Client: My target is a DUF86 domain-containing protein from Euryarchaeota: MVLADKEVMSTLISELNNAMDALNDIISEGETEFMANRHLRGSAKYHFLVAIESVLDLSNHLITQNKWRLPENYADIFLVISENGIIKKEEAEHLGEMARFRNRLVHQYWKVDDAIIWEILVNDRLDITNYADKILDFLKTPFY

The starting design is a 64-residue minibinder: SEEEKRRRHALYLGEARAVVEDIEGLPREERLAIVKAERKLLLGDDPDNPALQAFFAEAIAALQ

In silico complex, binder last:
């Protein structure tokens, strides 16, 4: 049986959902408006960071509670999750690349192209939601 | 607990190493700026981490 603190999980899922709602609203404005409005771009970067950190935190919570392999870094968190049967290795590698991209957004010194940010938000943000859904589904299913 | 603290310290040190590796292709000034910013973030979350403190001190010295 996989151990998880329900209060911790509920809090982190709520933070994720709030961030995803904001991202969905921003994406619904369209690429033209996103490129023309630096406040939309700033808000998108912030909420993407919150979403990624929420899934990192809930994943590390599971790893710690179940005493699974100690991750070597943030990206490795998703590989540890895949080793324990929750997601495929390919999905873990993709989420790991997304976590590394988060670092580039935080430091801004990397000067990430806004068109690349838009593409990631449109194409890759749903991978965060899909991952969170798999975590929640796994926790509801008895496991031996 | 002590195990949870040990695991957190190790994870933060590992993340610091991963960031330094990821930026190796950038100019020295940019690498230094990113390393200093990462030090502030990670030690802000985990300030009582001697290995992490030592890692950043060495990484910054190597870039100056």
């Amino acid at each position: 049986m996989v151990l998880a603190d329900k209060e911790v999980m509920s809090t982190l899922i709520s933070e994720l959902n709030n961030a995803m709602d904001a991202l969905n609203d921003i994406i619904s404005e369209g690429e033209t408006e996103f490129m023309a409005n630096r406040h939309l771009r700033g808000s998108a970067k912030y909420h993407f960071l919150v979403a990624i950190e929420s899934v990192l935190d809930l994943s590390n919570h599971l790893i710690t509670q179940n005493k699974w392999r100690l991750p070597e870094n943030y990206a490795d968190i998703f590989l540890v999750i895949s080793e324990n049967g929750i997601i495929k290795k390919e999905e873990a590698e993709h989420l790991g690349e997304m976590a590394r991209f988060r670092n580039r957004l935080v430091h801004q010194y990397w000067k990430v192209d806004d068109a690349i940010i838009w593409e990631i938000l449109v194409n890759d943000r749903l991978d965060i939601t899909n991952y969170a859904d798999k975590i929640l589904d796994f926790l509801k299913t008895p496991f031996y | 607990s002590e195990e949870e603290k040990r695991r957190r310290h190790a994870l933060y040190l590992g993340e610091a190493r991963a960031v330094v590796e990821d930026i190796e292709g950038l100019p020295r000034e940019e690498r230094l700026a990113i390393v200093k910013a990462e030090r502030k973030l990670l030690l802000g979350d985990d300030p009582d981490n001697p290995a992490l403190q030592a890692f950043f001190a060495e990484a910054i010295a190597a870039l100056q």

Where do they meet?

Consultant: All structures and binding effects here are computed, not measured. On the binder's first helix, Glu4, Arg7, Leu11 and Ala18 lie along the target between Thr64 and Tyr74, while Glu15 hydrogen-bonds to target Asn103 and the Tyr74 backbone. Binder Ile23 and Leu26 rest against target Trp110, and the second helix meets target His107 and Tyr109. We can call the best design at each step the incumbent.

Client: True or false: relative to the start, p.Tyr12Phe, p.Val19Arg, p.Ile23Leu and p.Ile34Lys together favor binding.

Consultant: False; predicted binding is far worse, with no reliable placement. Binder Tyr12 and Val19 originally graze target Tyr74 and Asn103, Ile23 meets target Trp110, and Ile34 lies against target His107 and Tyr109. Adding positive charges at nonpolar contacts may hurt, but no single mutation can be blamed.

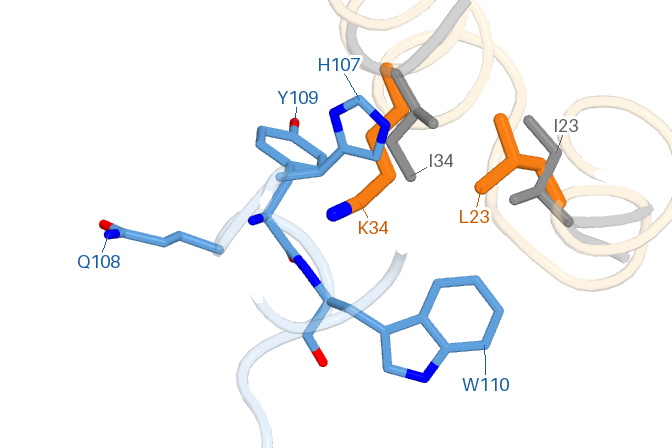
The p.Ile34Lys and p.Ile23Leu mutations overlaid on the earlier pose near target His107, Tyr109 and Trp110, with old side chains gray, new ones orange and target residues blue. Here and below, any dashes link polar atoms that lie close in one sampled model; the text follows the consensus of the predictions, so the two can differ.

Client: If the incumbent acquires p.Tyr12Asn, which way does binding move?

Consultant: Upward, the prediction says, and this becomes the incumbent. The first-helix tyrosine only brushes target Tyr74, whereas asparagine hydrogen-bonds to it. A compact amide seems to suit this spot better than a bulky ring.

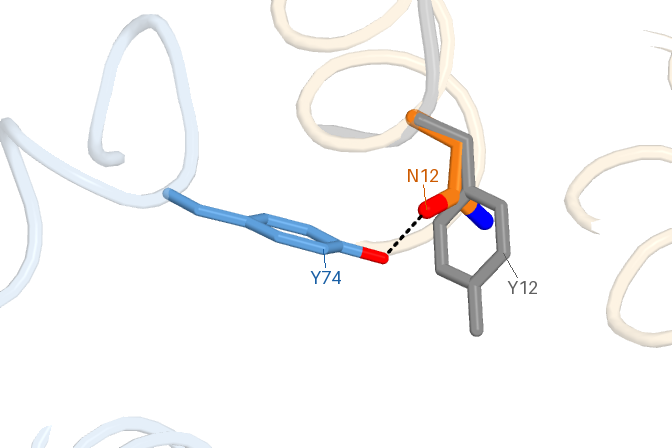
The p.Tyr12Asn mutation beside target Tyr74.

Client: Imagine adding p.Ile34Pro, p.Glu38Asn, p.Leu41Val and p.Ala62Glu. How does affinity compare?

Consultant: Predicted affinity is higher, so all four carry forward. In the binder's second helix, Pro34 keeps contact with target Tyr109 but loses His107, Asn38 gives up the hydrogen bond to that histidine, and Val41 settles against target Val106. Glu62, on the third helix, makes no lasting contact.

Elsewhere, binder Asp22 gains a salt bridge to target Arg104, and binder Ala37 and Leu42 now meet target His107 and Tyr74, respectively. The binder may be seating itself better, though the credit belongs to the set.

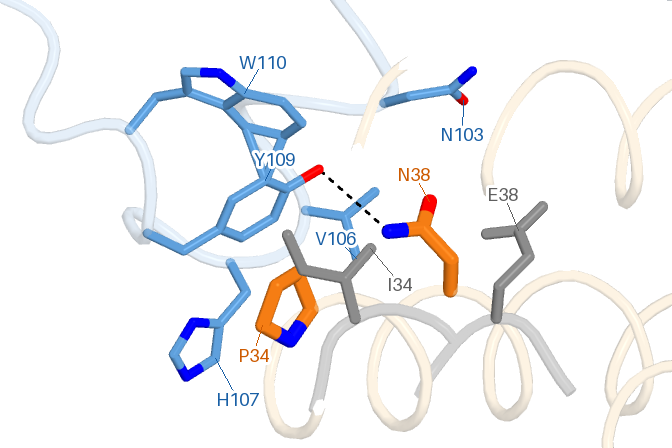
The p.Ile34Pro and p.Glu38Asn mutations near target Val106, His107 and Tyr109.

Client: Does p.Arg8His disrupt association?

Consultant: Yes, modelled association is weaker, so Arg8 stays. Neither side chain at this first-helix position touches the target consistently, and the contacts do not explain the loss.

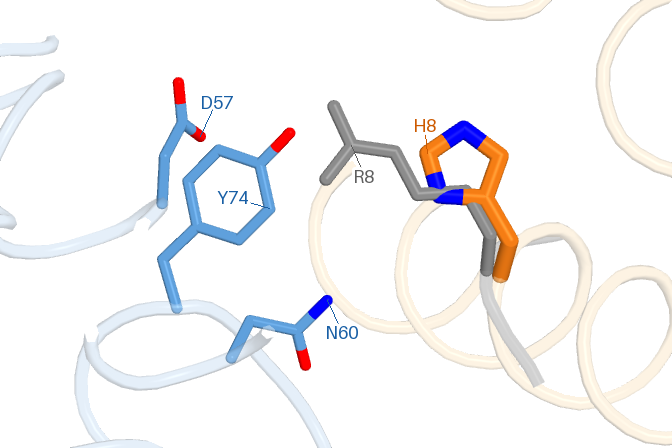
The p.Arg8His mutation with target Asp57, Asn60 and Tyr74.

Client: Might the p.Ile23Val variant bind more poorly?

Consultant: No; similar binding is expected, and the incumbent stands. Binder Ile23 now only skims target Tyr109 and Trp110. The shorter valine loses that marginal contact, apparently at little cost.

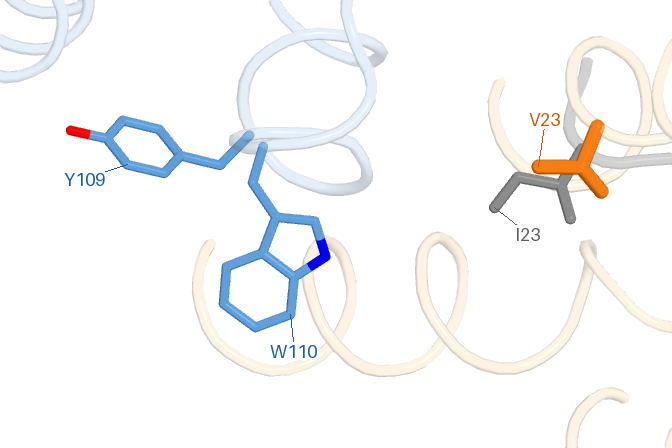
The p.Ile23Val mutation near target Tyr109 and Trp110.

Client: If the binder carries p.Asp22Val, does binding get stronger?

Consultant: No, it is predicted to weaken sharply. First-helix Asp22 pairs with target Arg104 and leans on Trp110. Valine cannot form that salt bridge, which may be why the variant has no dependable bound position.

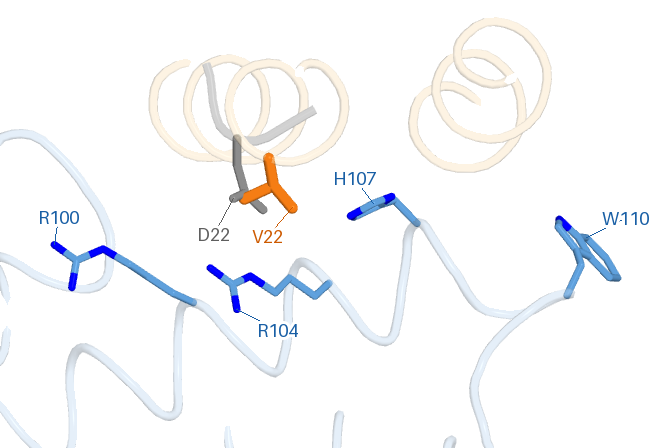
The p.Asp22Val mutation with target Arg104 and Trp110.

Client: True or false: p.Leu11Glu favors binding over the incumbent.

Consultant: False; computed binding falls steeply, and the docking becomes uncertain. Binder Leu11 nestles against target Pro71, Asn73 and Tyr74. A carboxylate there would probably have to shed water without a compensating charge.

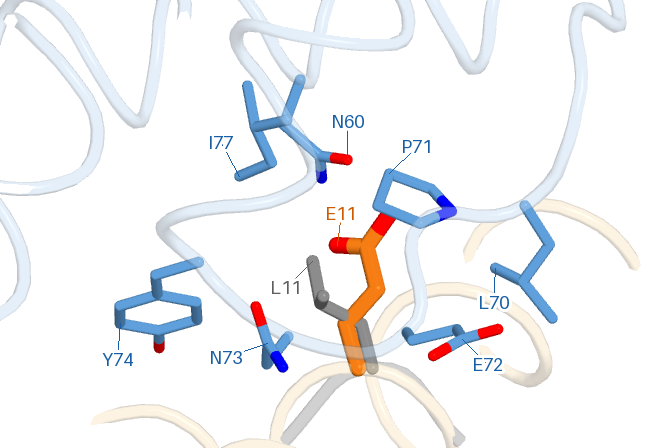
The p.Leu11Glu mutation overlaid on the earlier pose, near target Pro71, Asn73 and Tyr74.

Client: Suppose the incumbent acquires p.Leu11Met. Where does binding go?

Consultant: Far downward, by prediction, with no trustworthy fit. Methionine is nonpolar too, so hydrophobicity alone seems insufficient. The patch at target Pro71, Asn73 and Tyr74 may need leucine's branched shape.

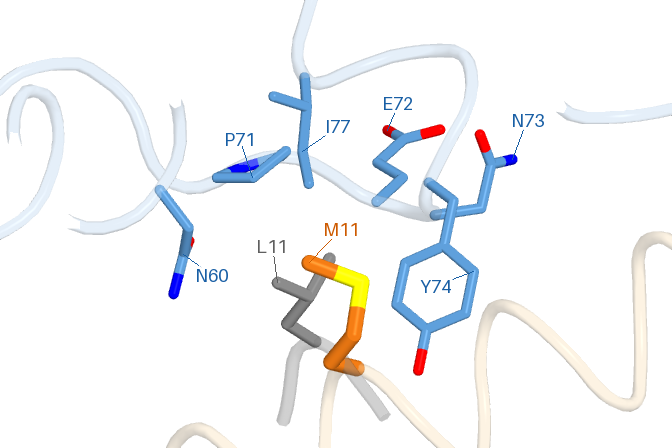
The p.Leu11Met mutation beside target Pro71, Asn73 and Tyr74.

Client: Picture a variant differing only by p.Glu3Lys. How does its affinity compare?

Consultant: Predicted affinity is much lower, and the binding mode is unresolved. Glu3, near the binder's amino terminus, has only glancing contact with target Lys67. Reversing its charge could bring repulsion, but so faint a contact hardly explains so large a loss.

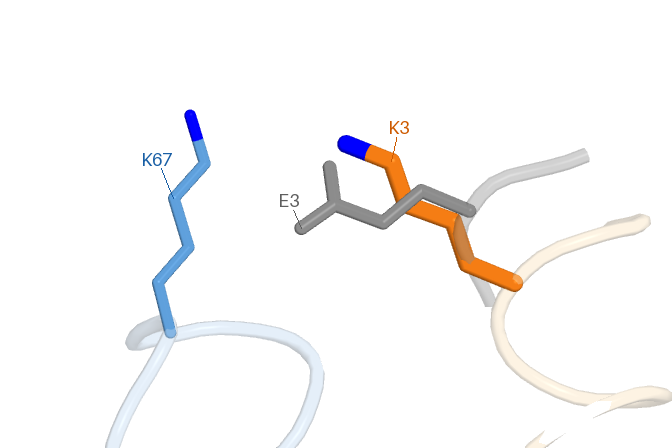
The p.Glu3Lys mutation near target Lys67.

Client: Do p.Asn12Tyr, p.Arg17Gln, p.Pro34Ile and p.Asn38Glu together disrupt association?

Consultant: Yes, severely in the prediction, leaving no convincing complex. The set removes binder Asn12, which hydrogen-bonds to target Tyr74, along with Pro34 and Asn38 near target Tyr109. Binder Arg17 has no stable contact to lose. Three mutations restore starting residues and may undo earlier gains, but their effects cannot be separated.

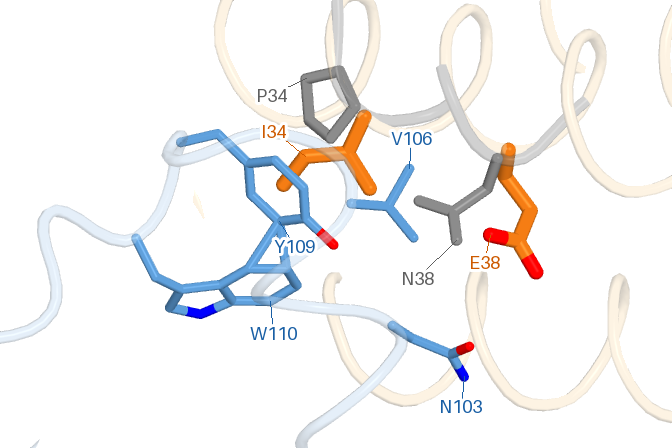
The p.Asn38Glu and p.Pro34Ile mutations overlaid on the earlier pose, near target Asn103, Val106 and Tyr109.

Client: Might p.Ala37Ile be expected to bind more poorly?

Consultant: Yes, far poorer binding is expected. Second-helix Ala37 sits against target His107, while the variant cannot be placed with confidence. The larger, branched isoleucine probably crowds a close approach.

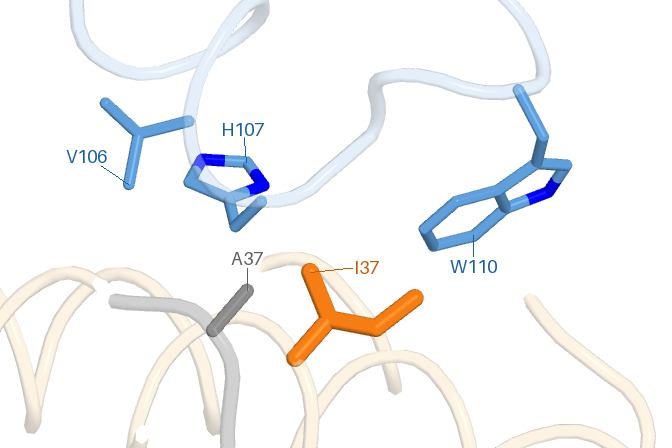
The p.Ala37Ile mutation with target Val106, His107 and Trp110.

Client: With p.Arg8Asn, would binding strengthen?

Consultant: No, predicted binding stays about the same, so the mutation is not kept. Asparagine hydrogen-bonds to target Asn60, where binder Arg8 has no regular partner. The new bond may merely replace one with water.

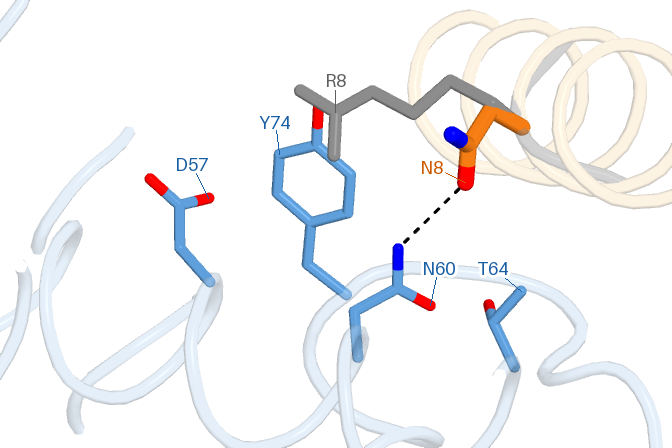
The p.Arg8Asn mutation near target Asp57, Asn60 and Thr64.

Client: True or false: combining p.Arg7Lys, p.Leu11Glu, p.Asp22Ile and p.Asp45His favors binding.

Consultant: False; modelled binding is far worse, with no clear arrangement. In the incumbent, Arg7 hydrogen-bonds to the target's Trp68 backbone and touches Leu70, while Asp45 lies near target Glu53. The variant also removes the charge pairing with target Arg104. Since p.Leu11Glu is very damaging alone, the other mutations cannot be judged here.

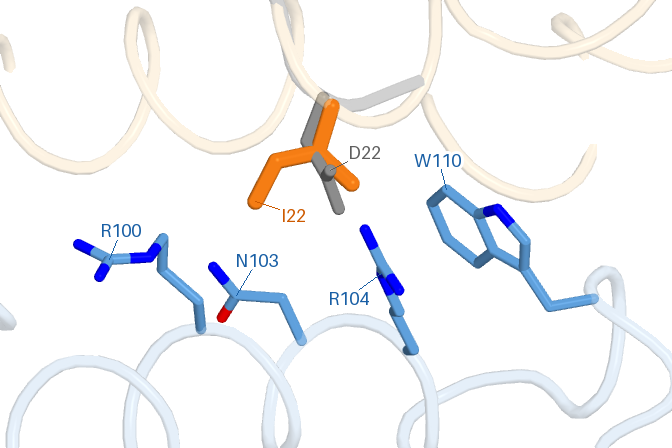
The p.Asp22Ile mutation overlaid on the earlier pose, near target Arg104 and Trp110.

Client: If the incumbent takes on p.Pro34Ser, which direction does binding move?

Consultant: Probably nowhere; the prediction is flat, and Pro34 stays. Proline contacts target Tyr109, while serine contacts His107 instead. This part of the second helix seems to accept either compact residue.

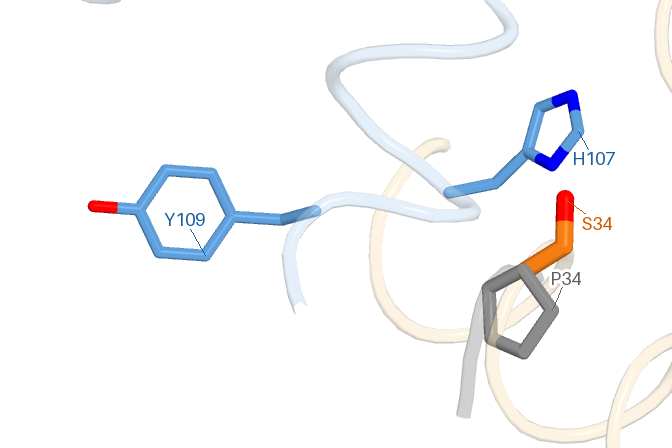
The p.Pro34Ser mutation beside target His107 and Tyr109.

Client: Imagine p.Glu15Ile as the only difference. What happens to affinity?

Consultant: Computed affinity is far lower, and no credible pose emerges. Binder Glu15 lies against target Tyr74 and hydrogen-bonds to its backbone and to Asn103. Isoleucine's side chain cannot make those bonds, which likely accounts for the loss.

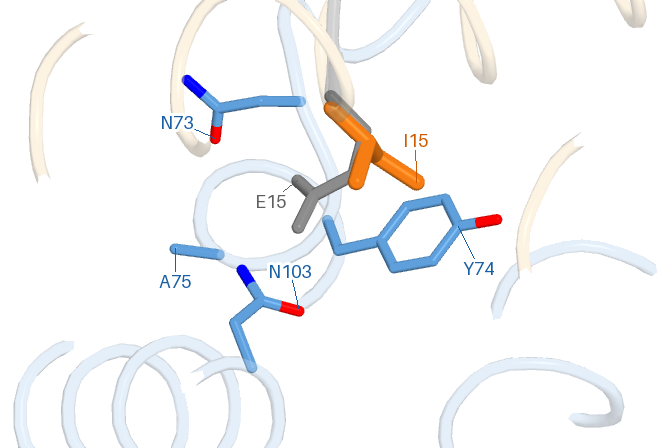
The p.Glu15Ile mutation with target Tyr74 and Asn103.

Client: Does the set p.Arg8Asn, p.Glu15Ser, p.Pro34Leu and p.Val41Arg disrupt association?

Consultant: Yes, predicted association suffers greatly, and the binder's position is in doubt. Serine may be too short to link target Tyr74 and Asn103 as glutamate does. Binder Leu34 adds bulk near target Tyr109, and Arg41 puts charge where valine meets target Val106. Only p.Arg8Asn has a result of its own, a neutral one, so the cause remains open.

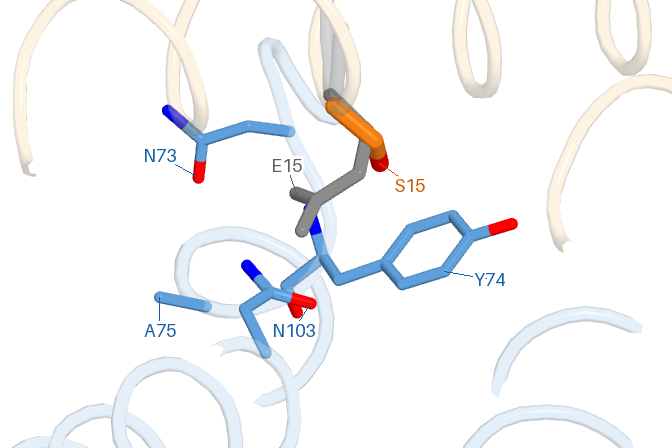
The p.Glu15Ser mutation overlaid on the earlier pose, near target Tyr74 and Asn103.

Client: Might the p.Asp45Lys variant bind more poorly?

Consultant: No; it is predicted to bind better and becomes the incumbent. Second-helix Asp45 sits close to target Glu53, negative beside negative. Lysine turns that into a salt bridge, which apparently outweighs its own proximity to the target's positive Arg102.

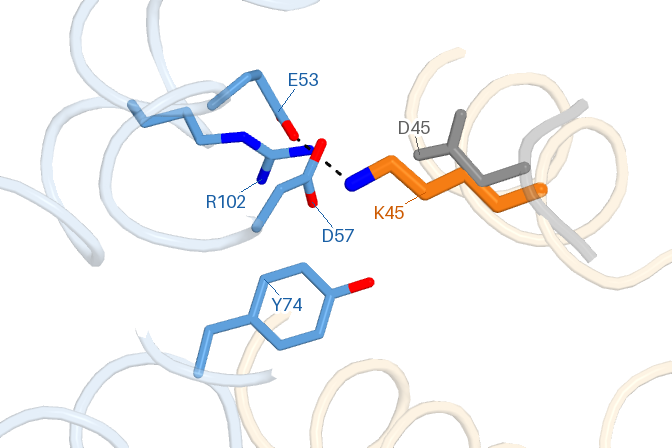
The p.Asp45Lys mutation with target Glu53 and Arg102.

Client: If this binder carries p.Leu11His, does binding get stronger?

Consultant: No, it is expected to weaken greatly, with no well-defined complex, so Leu11 stays. Histidine's flat, polar ring presumably fits target Pro71, Asn73 and Tyr74 poorly. Together with glutamate and methionine, it suggests that both shape and nonpolar character matter here.

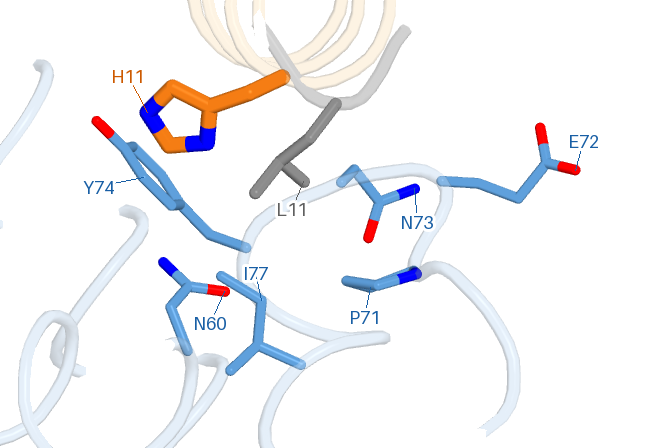
The p.Leu11His mutation beside target Pro71, Asn73 and Tyr74.

Client: Which design is best overall?

Consultant: The one carrying p.Tyr12Asn, p.Ile34Pro, p.Glu38Asn, p.Leu41Val, p.Asp45Lys and p.Ala62Glu. Its predicted binding is far better than the starting design's, and its interface is modelled with confidence. Its sequence is: SEEEKRRRHALNLGEARAVVEDIEGLPREERLAPVKANRKVLLGKDPDNPALQAFFAEAIAELQ

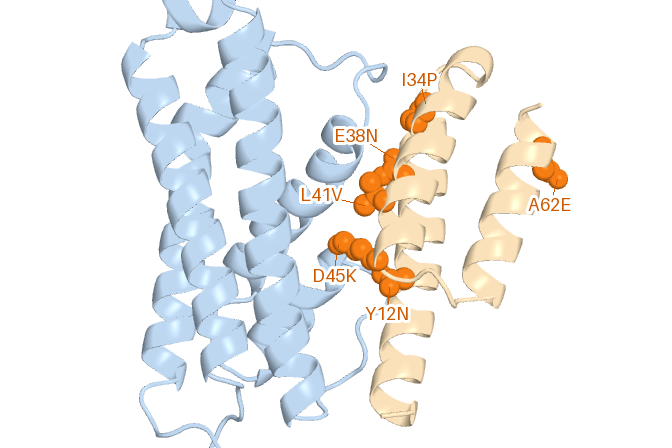
The final complex, with the target pale blue, the binder pale orange and side chains that differ from the start as orange spheres.

Client: What does this target want from a binder?

Consultant: The predictions favor a first helix with leucine at 11 against target Pro71, Asn73 and Tyr74, asparagine at 12 bonding to Tyr74, glutamate at 15 linking that residue's backbone with Asn103, and aspartate at 22 pairing with Arg104. Binder Arg7 holds the target's Trp68 backbone, and Ile23 and Leu26 cover target Trp110, although valine is tolerated at 23.

On the second helix, they favor a small residue at 37, a compact one at 34 and a positive charge at 45 facing target Glu53, with Leu42 resting on target Tyr74. They disfavor glutamate, methionine or histidine at binder position 11, nonpolar replacements at 15 or 22, bulk at 37, lysine at 3 and histidine at 8.